# Mutations in a minibinder against a DUF1905 domain protein

A phenylalanine, set in a helix among strands and loops, marks the site considered here on a DUF1905 domain-containing protein from unclassified candidate division NC10. A 70-residue minibinder was mutated against this target, and each variant was compared with its parent sequence, the best design up to that point. All structures and effects came from computational prediction, and none was measured.

Target sequence: MNMDKPPSLEGTITTVKGKGATMTMHFISGAFHPGLNTTVRRGLEWFQKGLLPGDTLTLCVCPRRDDHTPIGEAKVAFVMAARIETIPNELMAYEHEPSCRTKEGLLDAMRKVLGDVRPDEVVTVIGFERE

Starting binder sequence: MRVWRAEKNGYRLELARESRDVFVLAVYFPDGSVARAAFLDLPPETVAENVRSIARRLGLRDLEWIEEER

This is the structural model for those sequences.
Amino acid sequence: MNMDKPPSLEGTITTVKGKGATMTMHFISGAFHPGLNTTVRRGLEWFQKGLLPGDTLTLCVCPRRDDHTPIGEAKVAFVMAARIETIPNELMAYEHEPSCRTKEGLLDAMRKVLGDVRPDEVVTVIGFERE
Amino acid sequence: MRVWRAEKNGYRLELARESRDVFVLAVYFPDGSVARAAFLDLPPETVAENVRSIARRLGLRDLEWIEEER
């Protein structure tokens, strides 16, 4: 974005989607809190897909590469782009995985799955509510 | 506070720079509902790229942005 004015958003016509679009999100485990949960995803891919509060997620548990089980739907409650080190600590408390309640624990968990993950890495924090 | 606004096809988009390091996008849908997304401590050009992606998902093109101070 030009700091003096917003960028021109000229672009290719794309498929029109609105509030209530459904996207599938994959998890290794299916242990979720009743109500609000958070997940942290590397980069901005989910933002760049246009995920917004009010969208529906199909929650899919994939404990193995060939094991994909849809377990239900959730409503997106919030979406935040941030560096890991700047995520508000109160949002970490909503992680369903207790070891991820701190940024250090989150980094450790992400490194086990993704390899080299830095504290200043940009992530997307997604809050979602189960019914 | 600096705000950029655009309207098209019954949508209204407002990007507010709530502080030096915080941007908040509000999307007003044609049915009157609203959704918000936040960007913390990210470069303005990154914020703009993601606003463009959200607009693209909504099928909005050729948006004309109006800048205002609140």
């Amino acid at each position: 974005m030009n700091m003096d004015k917003p960028p021109s958003l000229e672009g290719t016509i794309t498929t029109v989607k609105g509030k209530g679009a459904t996207m599938t999100m994959h998890f290794i485990s299916g242990a979720f809190h009743p109500g609000l949960n958070t997940t942290v995803r590397r980069g901005l891919e989910w933002f760049q897909k246009g995920l917004l509060p009010g969208d529906t997620l199909t929650l899919c548990v994939c404990p193995r590469r060939d094991d994909h089980t849809p377990i239900g739907e959730a409503k997106v409650a919030f979406v935040m782009a941030a560096r890991i080190e700047t995520i508000p600590n109160e949002l970490m408390a909503y992680e369903h995985e207790p070891s991820c309640r701190t940024k250090e624990g989150l980094l450790d968990a992400m490194r086990k799955v993704l390899g080299d993950v830095r504290p200043d890495e940009v992530v997307t924090v997604i809050g979602f509510e189960r019914e | 506070m600096r705000v950029w606004r655009a309207e098209k096809n019954g949508y209204r988009l407002e990007l507010a720079r709530e502080s030096r390091d915080v941007f908040v996008l509000a999307v007003y849908f044609p049915d009157g509902s609203v959704a918000r997304a936040a960007f913390l401590d990210l470069p303005p050009e990154t914020v703009a790229e993601n606003v463009r992606s959200i607009a693209r998902r909504l099928g909005l093109r050729d948006l004309e942005w109006i800048e205002e101070e609140r």

## 1. E45V

E45V, in the binder's helix, scored below the starting sequence and was dropped. It replaced an acidic side chain with a small hydrophobic one, but neither sequence could be placed reliably on the target, so contacts could not explain the difference.

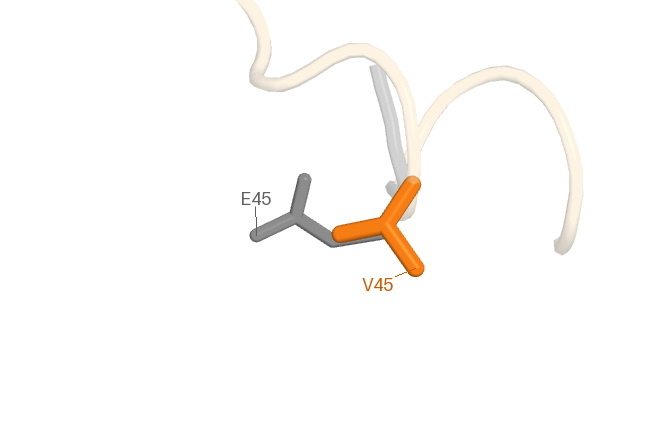
E45V, with the old binder overlaid on the new pose, the old side chain gray and the new one orange; target residues, blue in close-ups, are too distant to appear here. Dashes in these pictures mark polar contacts in a single prediction; the text counts only contacts that most of the models share.

## 2. N50P

The helix mutation N50P was predicted to stabilize the complex greatly. The binder now took up a defined position, with P50 resting against L44 and F47 of the target. Proline's compact, nonpolar ring probably suited this hydrophobic patch better than the polar amide of asparagine, although it may also have altered the helix backbone. This variant became the parent sequence.

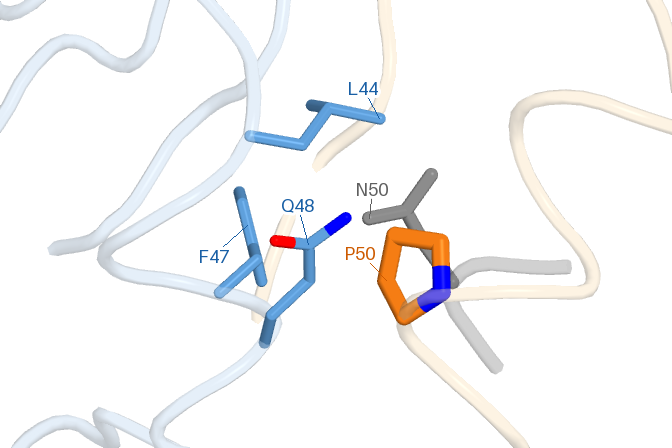
N50P with target residues L44, F47 and Q48.

## 3. W65Y

W65Y, in a binder loop, was predicted to be harmless but offered no gain and was not kept. The tryptophan had lain against target L9 and hydrogen-bonded to its backbone, whereas the tyrosine met target P6. Among other adjustments, binder A55 picked up the contact with L9, which may have helped offset the loss.

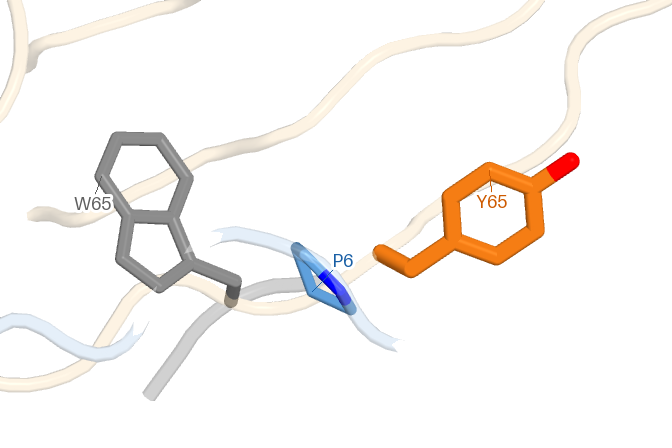
W65Y with target P6, the old binder overlaid on the new pose.

## 4. P50I and L58K

Together, the helix mutations P50I and L58K scored far below the parent sequence and were discarded. The variant had no reliable placement. In the parent, P50 had covered target L44 and F47, while L58 had only grazed target V16. Either the loss of the proline ring or the added charge could have been responsible.

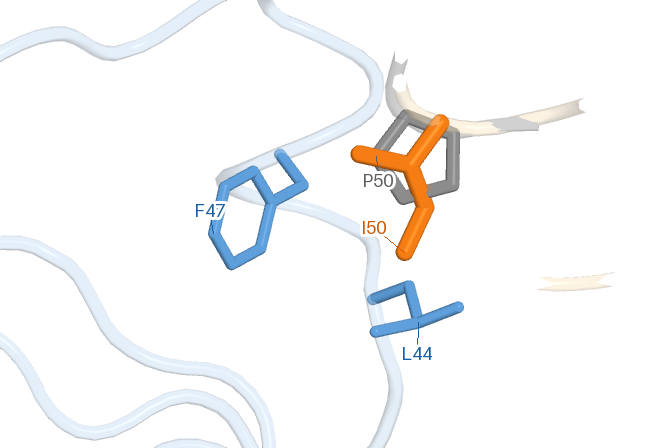
P50I with target L44 and F47, the variant overlaid on the parent pose.

## 5. R57W

R57W, also in the helix, was predicted to be very harmful, and the arginine stayed. R57 had formed a salt bridge with target D55 and hydrogen bonds to the backbone of target G18 and G50. With tryptophan, the binder no longer docked convincingly. A rigid, neutral indole presumably could not replace a flexible, charged side chain that donates hydrogen bonds in several directions.

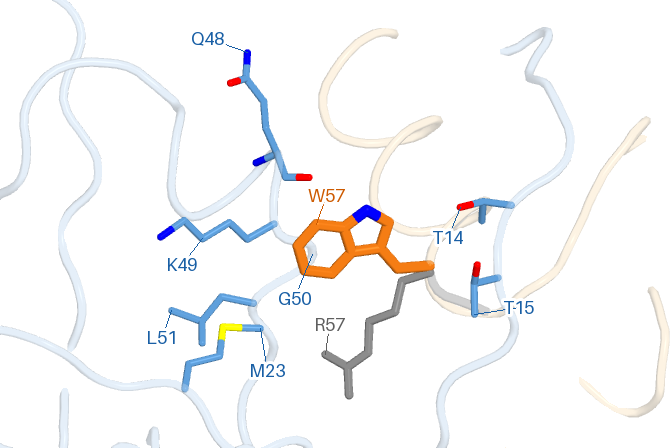
R57W overlaid on the parent pose, with target residues including T15, M23, Q48 and G50.

## 6. L15I and E18P

The variant carrying L15I in a strand and E18P in a loop outperformed the parent sequence in silico. L15 had touched target P7 and L9, whereas the β-branched isoleucine met target M3. Binder position 18 made no lasting target contact before or after. Altered hydrophobic packing or a stiffer loop might explain the gain, but the mutations were not tested separately. Both were carried forward.

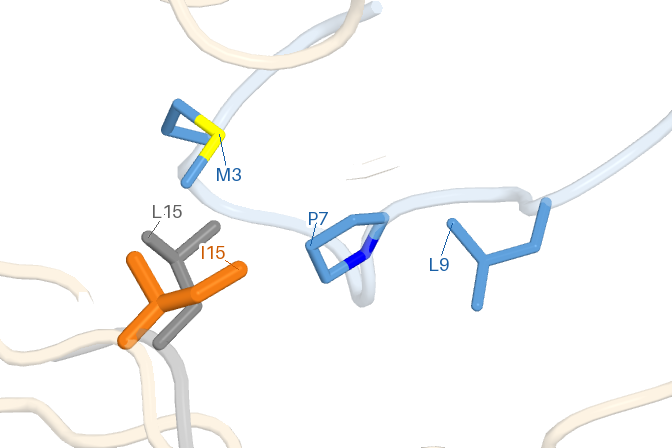
L15I with target M3, P7 and L9.

## 7. A37V

A37V, in the binder's fourth strand, scored far above the parent sequence. Alanine had reached only target F47, while valine kept that contact and extended to target P53 and V79. Its extra methyl groups probably filled hydrophobic space that alanine had left open. Target L52 also lost its contact with binder A35 and gained one with R57. The mutation joined the parent sequence.

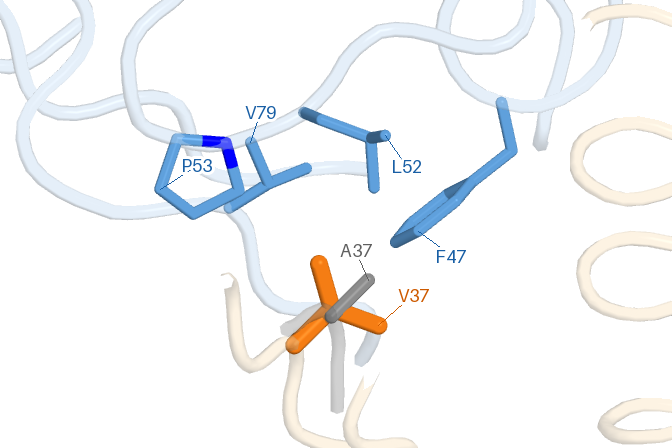
A37V with target F47, L52, P53 and V79.

## 8. D31I

The loop mutation D31I was predicted to destabilize the complex severely and was rejected. D31 had formed a salt bridge with target K19, but isoleucine found no steady partner. The binder shifted, its F29 and S33 also let go of K19, and its V37 parted from target P53. The charge pair may therefore have held the lysine where neighboring binder residues could engage it.

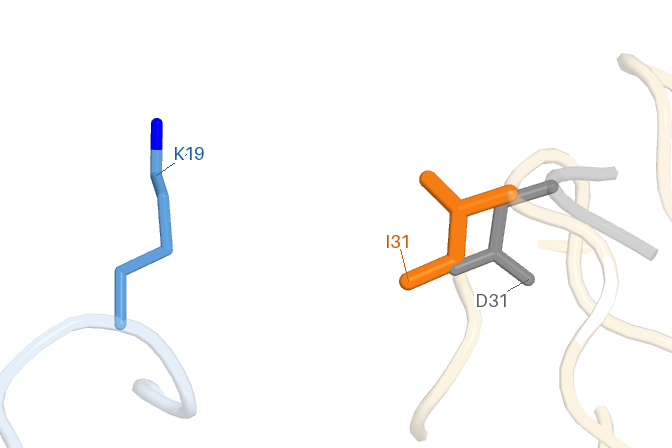
D31I with target K19.

## 9. R57I and G59M

Combining R57I with G59M gave a variant that badly underperformed in silico and was set aside. Its position on the target was uncertain. In the parent, R57 had paired with target D55 and hydrogen-bonded to the backbone of target K17, G18 and G50, while loop residue G59 had just brushed target V16. Losing arginine's polar group was a plausible cause, though replacing a flexible glycine may have contributed.

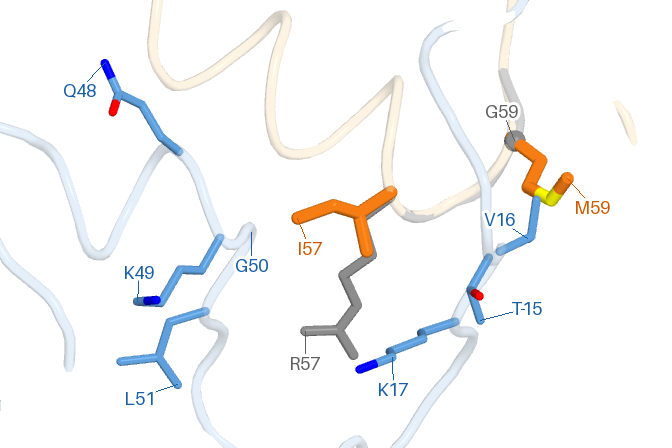
R57I and G59M overlaid on the parent pose, with target residues including V16, K17 and G50.

## 10. L40Y and L42V

L40Y with L42V scored about level with the parent sequence, which was retained. In the fourth strand, Y40 preserved the backbone hydrogen bond to target A81 and the contact with target M80, but lost leucine's contacts with A82 and P88. In the following loop, V42 still met target A81, A82 and V122, and binder T46 gained contact with target L44. The intact backbone pairing may explain the tolerance.

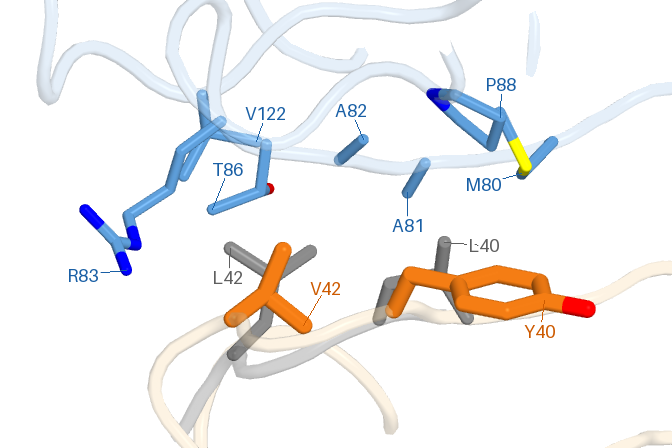
L40Y and L42V with target residues including M80, A81, A82, P88 and V122.

## 11. D41G

A strongly harmful effect was predicted for the loop mutation D41G, which was not adopted. Glycine kept the backbone hydrogen bond to target R83 but gave up aspartate's salt bridge and packing with that residue. More distant contacts also lapsed, including that of binder V37 with target P53. The missing charge probably mattered, and glycine may also have loosened the loop.

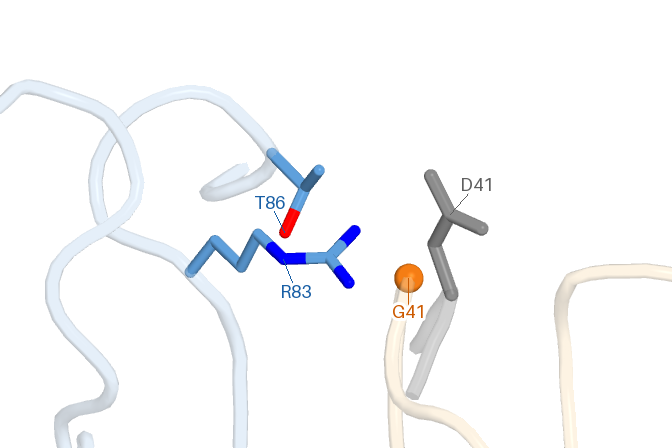
D41G with target R83 and T86.

## 12. S53I

S53I, in the helix, underperformed the parent sequence in silico and was dropped. Both side chains lay against target Q48. One turn away, however, binder R57 lost its hydrogen bonds to target K17 and gained a backbone bond to G18 and a contact with V16. The bulkier isoleucine may have nudged the helix into a less favorable fit with this target loop.

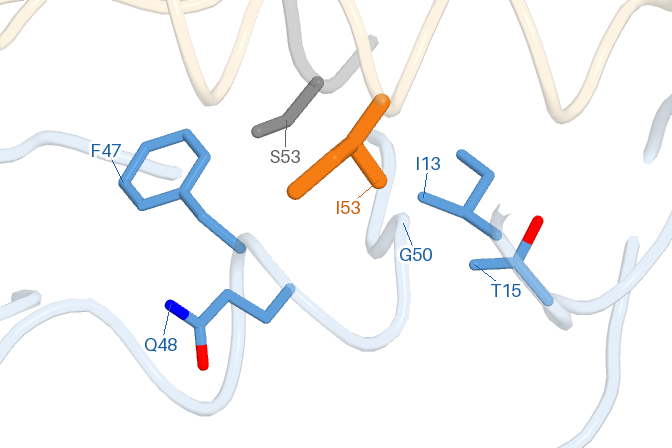
S53I with target I13, T15, F47, Q48 and G50.

## 13. R57L

R57L scored far below the parent sequence and was discarded. No dependable binding arrangement emerged. Leucine suits helices and offers hydrophobic surface, but its side chain can neither pair with target D55 nor hydrogen-bond to the target backbone, which probably accounted for the decline.

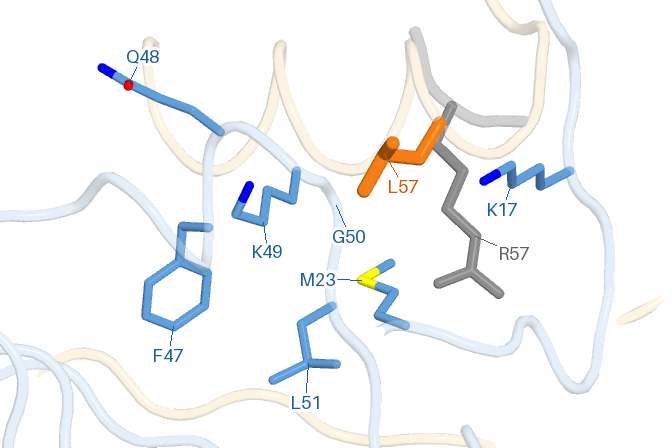
R57L overlaid on the parent pose, with target residues including K17, M23, F47 and G50.

## 14. R57A

R57A was predicted to destabilize the complex greatly, leaving the parent sequence unchanged. In place of arginine's polar network, alanine made only glancing contact with target K49 and G50. The binder moved, and its D31 and S33 lost their bonds to target K19. Since a small side chain also fared poorly, crowding alone seemed unlikely to explain this position's sensitivity.

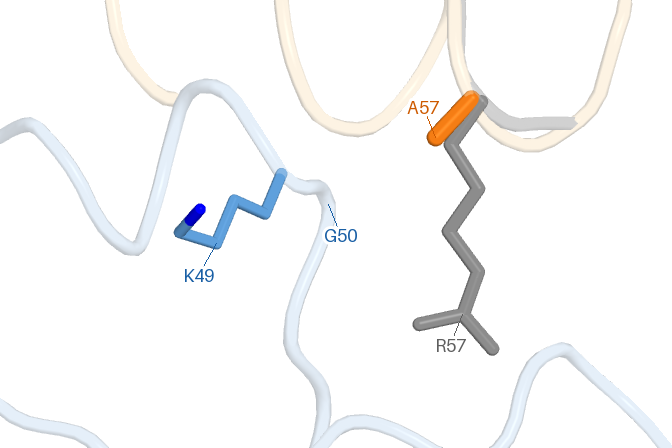
R57A with target K49 and G50, the old binder overlaid on the new pose.

## 15. R57M

R57M underperformed by a wide margin in silico and was not kept. The binder could not be positioned with confidence. Methionine is long and flexible like arginine, so the result suggested that reach was insufficient without the charged guanidinium group that had engaged target D55 and the nearby backbone.

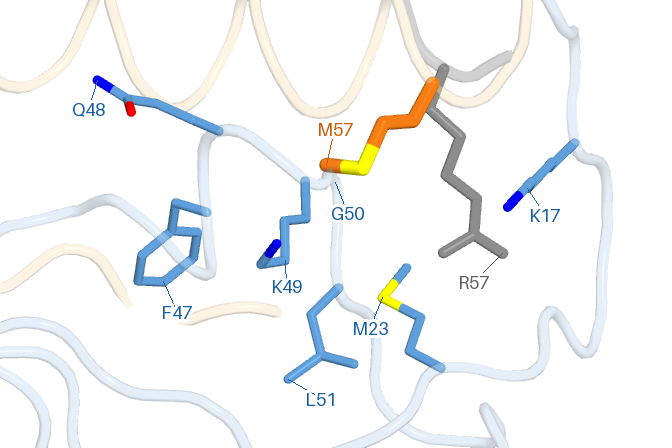
R57M overlaid on the parent pose, with target residues including K17, M23, K49 and G50.

## 16. T46I

The helix mutation T46I was predicted to be neutral and was not carried forward. Threonine and isoleucine each only skimmed target L44, so the added hydrophobic surface apparently found little to bury itself against.

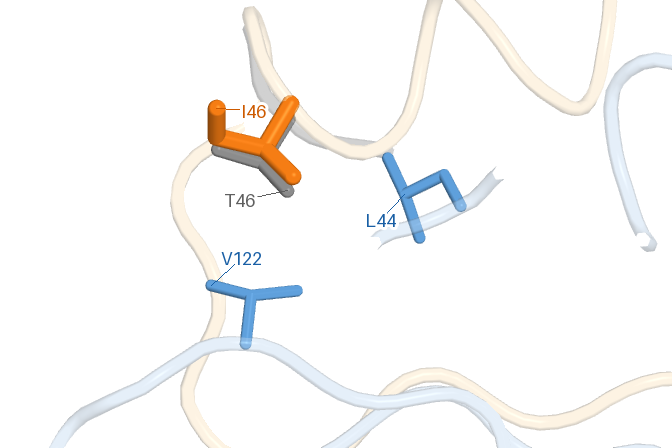
T46I with target L44 and V122.

## The resulting design and the target's preferences

The best design carried L15I, E18P, A37V and N50P. It scored far above the starting sequence, and its interface was predicted with confidence.

Final binder sequence: MRVWRAEKNGYRLEIARPSRDVFVLAVYFPDGSVARVAFLDLPPETVAEPVRSIARRLGLRDLEWIEEER

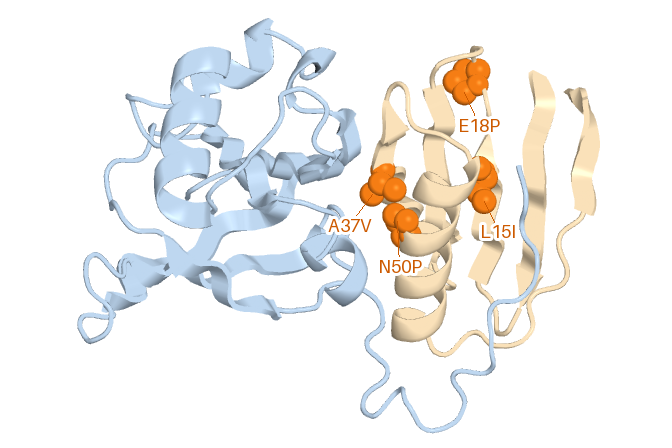
The final complex, with the target pale blue, the binder pale orange and side chains that differ from the start shown as orange spheres.

The predictions favored compact hydrophobic side chains around target F47: proline at binder position 50 and valine at 37, with I54 alongside. Next to this patch, binder A38 and L40 paired backbone to backbone with the target strand containing V79 and A81. I15 and P18 were favored as a pair, with their separate contributions unknown.

The predictions also favored complementary charges: binder D31 for target K19, binder D41 for target R83, and binder R57 for target D55 and the nearby loop backbones. They argued against replacing any of these with a nonpolar residue or, at 41, glycine, and against enlarging binder S53 to isoleucine. The substitutions tried at binder positions 40, 42, 46 and 65 were tolerated without benefit. Overall, the modelled target preferred a snug hydrophobic center and a paired strand, surrounded by intact salt bridges.